# Varying a nanobody against fungal ribosomal protein mL53

The target was the fungal large ribosomal subunit protein mL53: MITRFLTEVNTKFNPFMRTAKTARNFLALLPPNARADGMKINAKMLPRFSKEPTTLELKFKDGKEMKLDLEKLKIRDVEEEVNRHSRLLARQEELSG

The starting nanobody, numbered sequentially along its chain, was: QVQLVESGGALVQPGGSLRLSCAASGFTFGDGEFRWYRQAPGKEREWVAGISLDKGKISYEDSVKGRFTISRDDARNTVYLQMNSLKPEDTAVYYCAKDWKVRRSIEVRYWGQGTQVTVSS

All structures and all gains, losses and ties described here were computed, not measured.

## 1. E107Q

E107Q left predicted affinity essentially unchanged. In the binder's CDR3, E107 formed a backbone-to-backbone hydrogen bond with K67 on a strand of the target, and glutamine kept it. Such a bond does not involve the side chain, which may explain why removing the negative charge mattered so little. The starting sequence remained the best design so far.

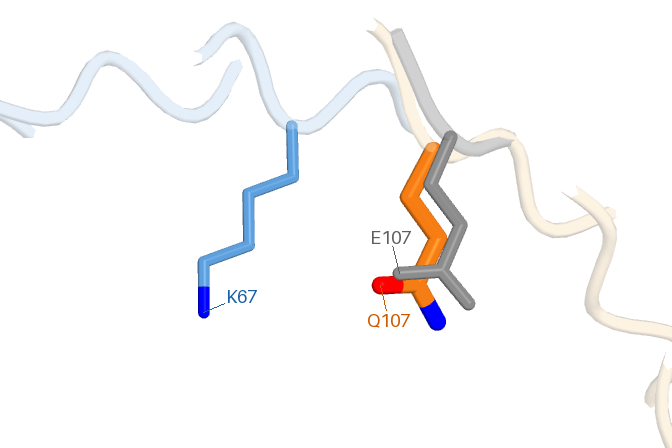
E107Q beside target K67, with the old side chain in gray, the new one in orange and the target in blue. In every panel, a dashed line is a polar contact in that particular model; the text counts only contacts that most of the models share.

## 2. R103Q/S105N/I106R/V108E

The variant R103Q/S105N/I106R/V108E was predicted to bind far worse and was dropped. In the starting binder, R103 formed a salt bridge with target E81, S105 bonded to the backbone of target D69, and V108 rested against target K64. Binder I106 sat among target M66, L68, L73 and E81, a largely hydrophobic patch between strand and helix.

The variant could not be placed reliably on the target. Replacing two nonpolar contact residues with charged ones was a plausible cause, although the four changes could not be separated.

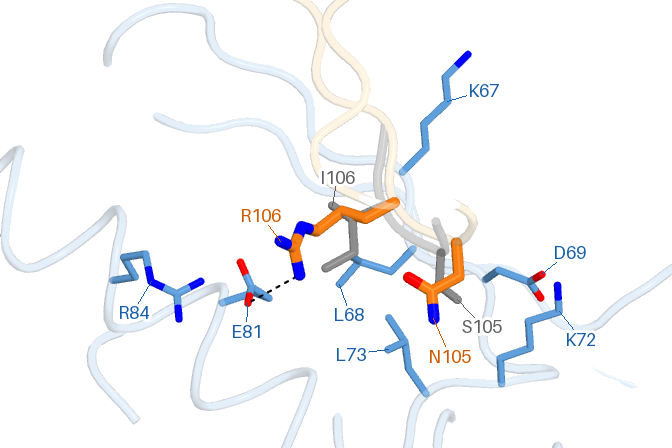
I106R and S105N, with target residues including L68, D69, L73 and E81.

## 3. R109H/Y110W

Predicted affinity decreased sharply with R109H/Y110W, and neither change was kept. Binder R109 had paired its backbone with that of target E65, while Y110 lay against target K64. No dependable complex emerged for the variant. A ring at 109 or a larger ring at 110 may have disturbed the pairing with the target strand.

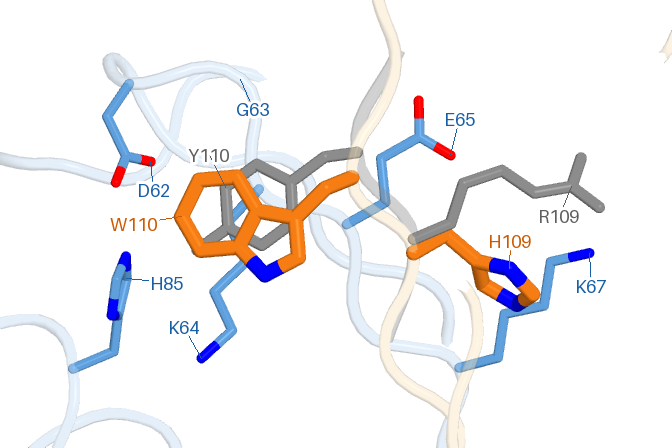
R109H and Y110W near target G63, K64, E65 and K67.

## 4. I106L/V108L

I106L/V108L made the nanobody much less likely to bind, by the model. The contacts of binder I106 with the target's hydrophobic patch and of V108 with target K64 gave way to an uncertain binding mode. Both replacements were still hydrophobic, so shape was the likelier problem: isoleucine and valine branch at the beta carbon, whereas leucine carries its bulk farther out. Either change could have been responsible, and the starting design stayed.

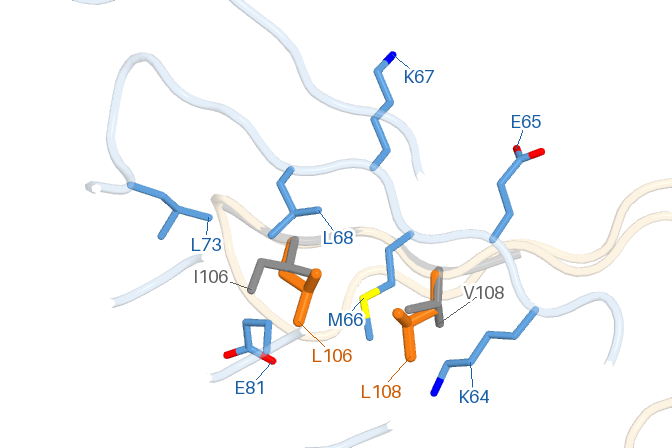
I106L and V108L facing target K64, M66, L68, L73 and E81.

## 5. V102E/V108I

V102E/V108I was expected to enhance affinity and became the best design so far. Binder V108 had contacted only target K64, while isoleucine reached M66 as well. At binder position 102, valine had made no lasting contact, and glutamate just grazed target K64.

Isoleucine adds a carbon while retaining valine's beta branch, which seemed a good match for a methionine and the aliphatic stem of a lysine. The new negative charge near that lysine could also have helped, so the gain belonged to the pair.

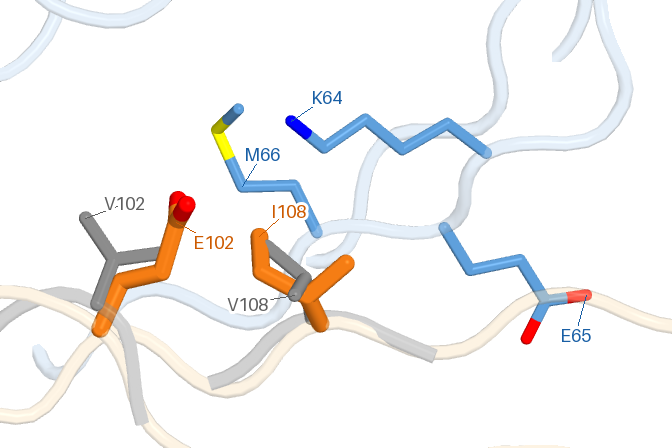
V108I and V102E with target K64, E65 and M66.

## 6. I108E

On the new background, I108E was predicted to bind far worse. The binder's isoleucine had lain against target K64 and M66, and with glutamate there was no trustworthy placement. A nearby lysine might seem to invite an acid, but the result suggested that this side chain faced nonpolar atoms, where stripping water from a carboxylate is costly. I108 was retained.

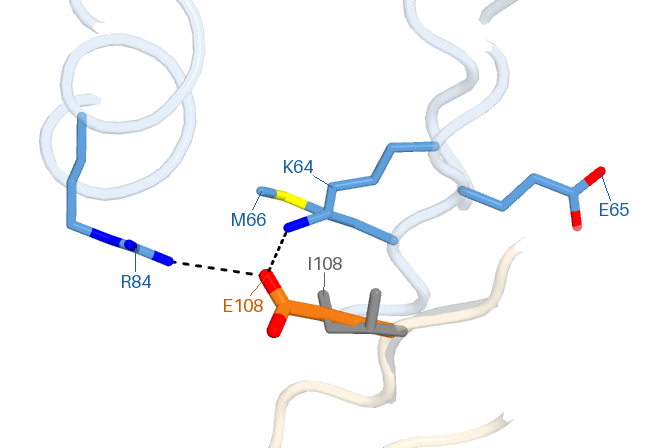
I108E with target K64, E65, M66 and R84.

## 7. R104K/I106L/E107T/Y110F

R104K/I106L/E107T/Y110F was expected to reduce affinity and was not carried forward. In the best design so far, binder R104 leaned on target L73 and formed a salt bridge with D77. Lysine lost both and sat near the like charge of target K72. Binder L106 still touched target M66, L68 and E81, but no longer L73.

Binder T107 kept the backbone bond to target K67, and F110 stayed against target G63 and K64. Elsewhere, binder R109 gained contact with target E65, but both it and binder R35 came near the positive target K67. The lost contacts and added repulsion could account for the decline, without singling out one change.

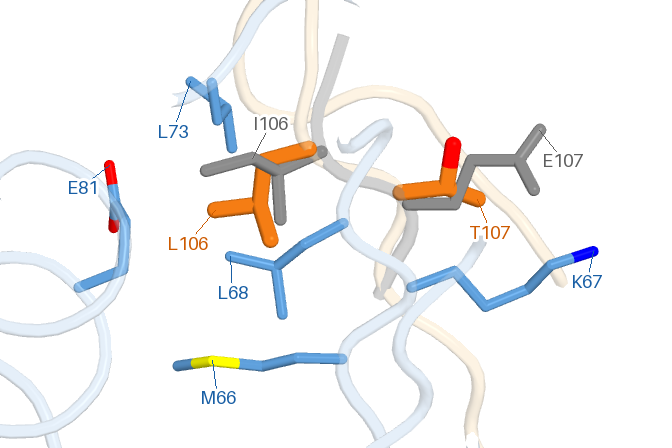
I106L and E107T with target M66, K67, L68, L73 and E81.

## 8. R109W

With R109W alone, predicted affinity decreased steeply, so arginine stayed. Binder R109 had been bonded to target E65 through the backbone, which tryptophan could in principle also do, yet the variant had no well-defined position on the target. That contact did not explain the loss. The ring's bulk or the removal of a positive charge near target E65 may have mattered.

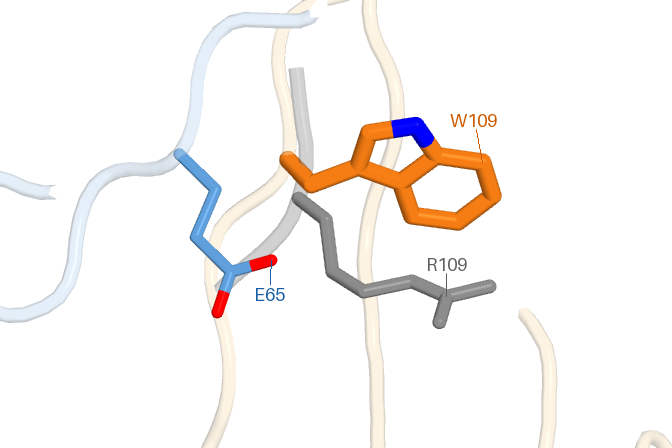
R109W next to target E65.

## 9. I106L/Y110P

I106L/Y110P was much less likely to bind, by the model, and was set aside. Binder I106 had occupied the hydrophobic patch and Y110 had covered target G63 and K64, but the variant's contacts were too uncertain to read. Proline removes the aromatic surface and restricts the backbone, here directly beside the bond between binder R109 and target E65. Leucine at 106 may have added a cost of its own.

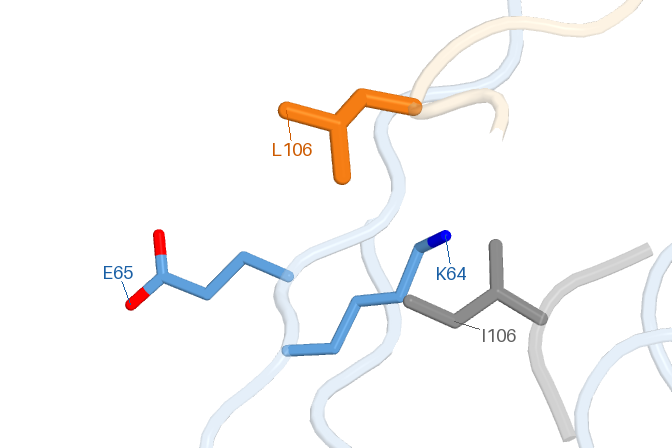
I106L with target K64 and E65, the old binder superimposed on the new pose.

## 10. R109Y

R109Y was expected to reduce affinity greatly and was not kept. The complex in which binder R109 paired with target E65 was no longer modelled with any certainty. Tyrosine is smaller and more polar than tryptophan but fared similarly, suggesting that this position disfavored aromatic rings, depended on something in arginine, or both.

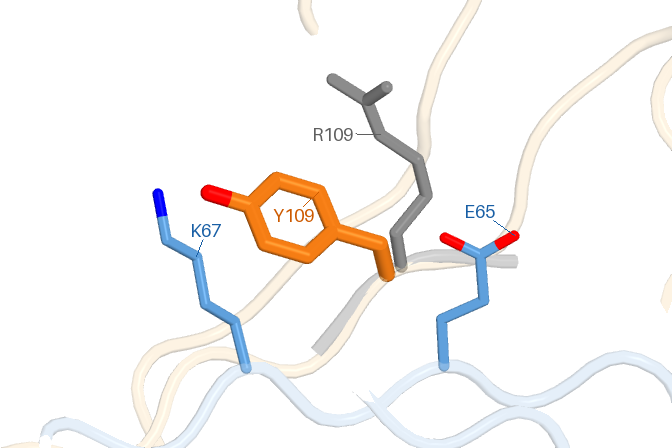
R109Y with target E65 and K67.

## 11. R103D/S105W

R103D/S105W was predicted to bind about as well as the best design so far and did not replace it. Binder R103 had lain against E81 and R84 on the target helix, forming a salt bridge with the first while sharing the charge of the second. Aspartate made no persistent contact.

Binder S105, which in this background only brushed target K67, D69 and K72, became a tryptophan that rested on K72 and L73 and made a backbone bond with D69. Gains at 105 may have offset losses at 103, or both effects may have been small.

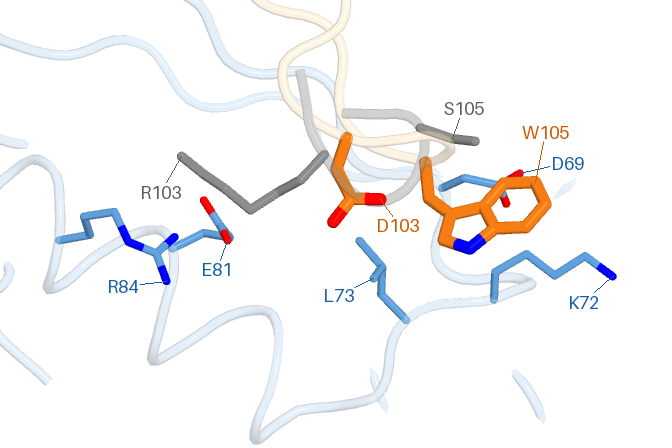
S105W and R103D with target D69, K72, L73, E81 and R84.

## 12. I106T

Predicted affinity decreased with I106T. The binder's threonine kept contact with target M66 and L68 but lost L73 and E81. It preserves the beta branch, yet it is shorter and brought a hydroxyl to a mostly nonpolar patch. Branching alone therefore seemed insufficient here, and isoleucine was retained.

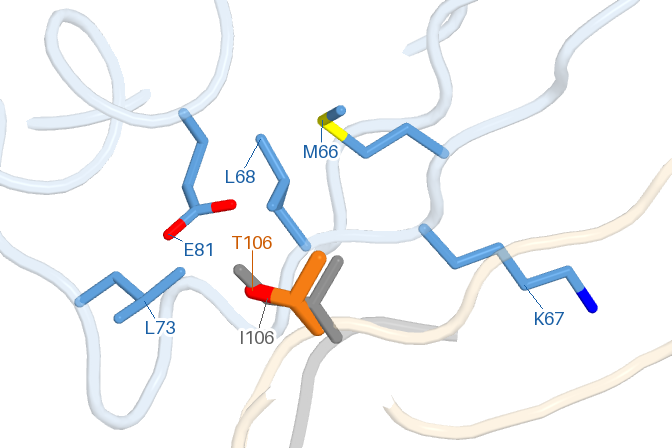
I106T among target M66, K67, L68, L73 and E81.

## 13. I108Y

The I108Y variant was predicted to bind much worse and was discarded. Where binder I108 had fitted against target K64 and M66, tyrosine gave no credible arrangement of the two proteins. Its long, rigid side chain probably needed more room than was available beside the closely paired backbones.

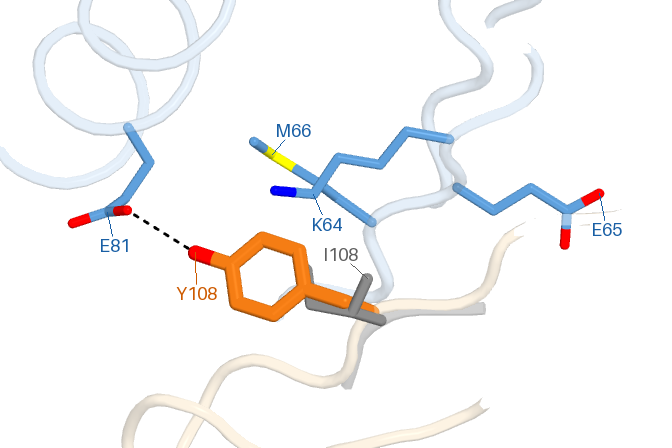
I108Y with target K64, E65, M66 and E81.

## 14. S105G

Predicted affinity increased with S105G, which joined V102E/V108I in the best design so far. The binder's serine had made only glancing contacts with target K67, D69 and K72, whereas glycine formed a backbone hydrogen bond with D69.

Glycine allows backbone angles that other residues disfavor, and it may have let CDR3 meet the end of the target strand with less strain. It was not required for the bond, which tryptophan and the starting design's serine had also made. Next door, binder I106 now had steady contact only with target E81.

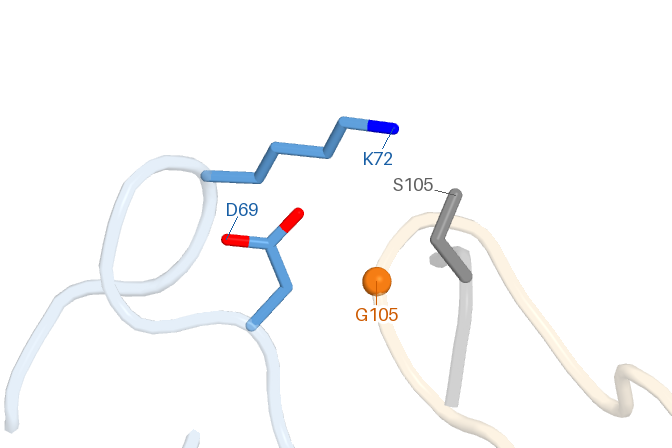
S105G beside target D69 and K72.

## 15. I106W

I106W left the nanobody far less likely to bind, by the model, and was rejected. With binder I106 touching only target E81, a larger hydrophobic residue might have seemed able to reach the rest of the patch. Instead, no reliable complex was obtained. The indole was probably too large for the space between the target's strand and helix.

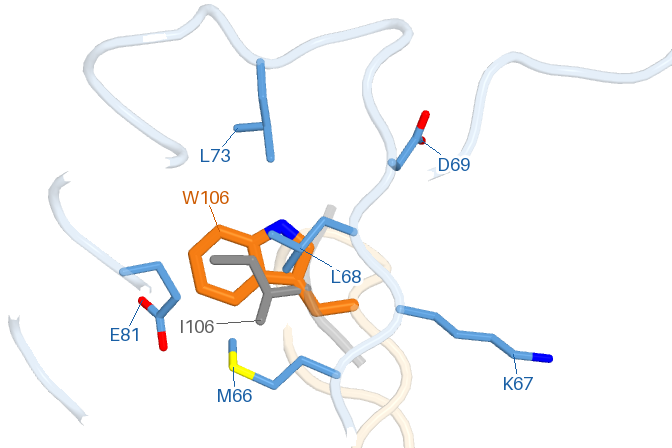
I106W with target residues including M66, L68, L73 and E81.

## 16. G105A/I108Y/R109K/Y110N

G105A/I108Y/R109K/Y110N was expected to reduce affinity severely, and none of it was kept. Binder G105 and R109 had made backbone bonds with target D69 and E65, respectively. Binder I108 had touched target K64 and M66, and Y110 had also leaned on K64. The variant's position on the target was unresolved. Since I108Y alone had caused a large predicted loss earlier, it may have sufficed here, leaving little to conclude about the other changes.

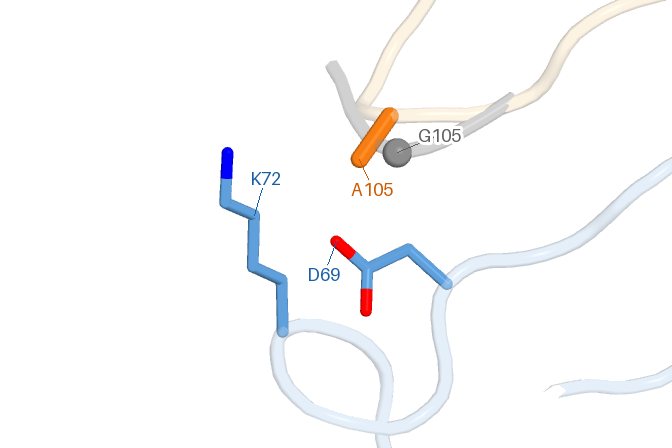
G105A beside target D69 and K72.

## 17. F34M/D99E

F34M/D99E had no appreciable effect on predicted affinity. Neither binder position, 34 in CDR1 or 99 in CDR3, held a steady contact with the target before or after. A salt bridge appeared between binder R109 and target E65, but without an overall gain, and the best design so far stood.

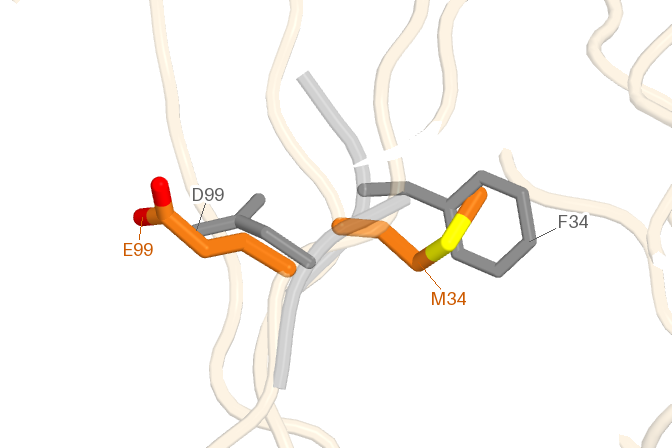
F34M and D99E, with no target residue near enough to be shown.

## 18. I108A

The nanobody carrying I108A was about as likely to bind as before, by the model. Alanine gave up the isoleucine's packing against target K64 and M66 and only skimmed K64 and E65. Meanwhile, binder R103 settled against target E81, binder I106 regained target L68, and binder Y110 formed a hydrogen bond with target D62.

These adjustments may have compensated for the smaller side chain. Position 108 appeared to tolerate lost volume much better than an acid or a large ring. Isoleucine was nevertheless carried forward.

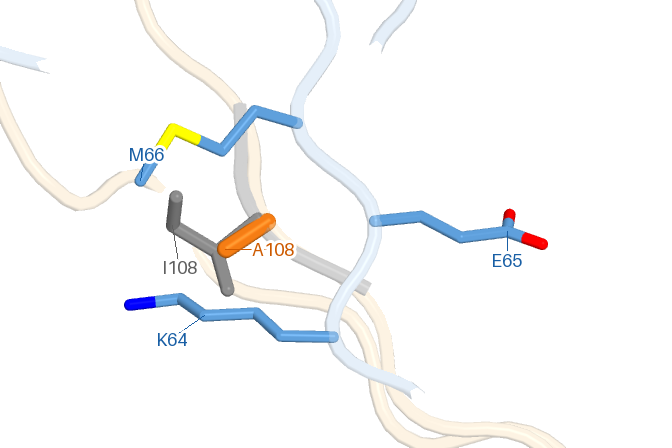
I108A with target K64, E65 and M66.

## 19. F29N/F34M/I106V/E107T

F29N/F34M/I106V/E107T was predicted to bind better, and all four changes were kept. Binder V106 contacted target L68 as well as E81, where isoleucine had reached only E81. Binder T107 preserved the backbone bond with target K67. Valine and threonine both favor extended backbones, so together they may have suited the strand pairing while keeping position 106 nonpolar.

The CDR1 residues at 29 and 34 had no stable target contact in either form, so any contribution from them was presumably indirect. The gain came even though binder K101 approached the like charge of target K72, and it could not be assigned to any one change.

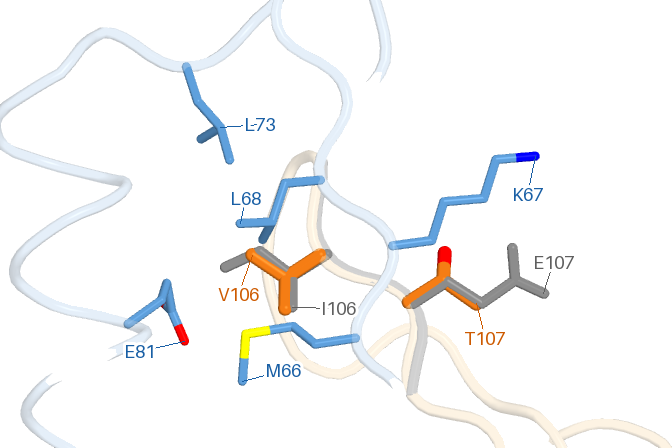
I106V and E107T with target M66, K67, L68, L73 and E81.

## The resulting design and the target's preferences

The best design overall came from variant 19: QVQLVESGGALVQPGGSLRLSCAASGFTNGDGEMRWYRQAPGKEREWVAGISLDKGKISYEDSVKGRFTISRDDARNTVYLQMNSLKPEDTAVYYCAKDWKERRGVTIRYWGQGTQVTVSS

It carried F29N/F34M/V102E/S105G/I106V/E107T/V108I and was predicted to bind far better than the starting nanobody, although its interface was modelled with only moderate confidence.

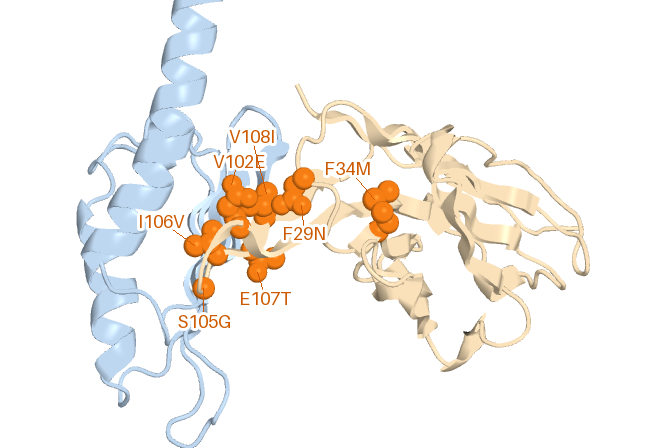
The whole final complex, with the target in pale blue, the binder in pale orange and the side chains that differ from the start as orange spheres.

The predictions favored a CDR3 that ran alongside the target strand, with the backbones of binder residues 105, 107 and 109 bonded to target D69, K67 and E65, respectively. Glycine was favored at 105, the only change to raise predicted affinity on its own. Position 107 kept its bond with glutamate, glutamine or threonine. Position 109 was best left as arginine, since tryptophan and tyrosine each caused a large predicted loss.

Between those bonds, the predictions favored compact, nonpolar side chains. At binder position 106, facing target L68 and E81, that meant valine or isoleucine. Threonine did worse and tryptophan far worse, while leucine appeared only in losing combinations. At 108, against target K64 and M66, isoleucine was in the best design and alanine did about as well, but glutamate and tyrosine were strongly disfavored.

At one end of this stretch, binder Y110 covered target G63 and K64, and framework W111, which was never varied, lay against target E65 and hydrogen-bonded to it. At the other, binder R104 bonded to the backbone of target K72, and R103 formed a salt bridge with target E81, though R103 had been replaceable alongside S105W. None of these flanking residues was changed alone, so their requirements remained less certain. The clearest preferences of the model were to preserve the backbone pairing, keep 106 and 108 nonpolar, and avoid large aromatic side chains at 106, 108 and 109.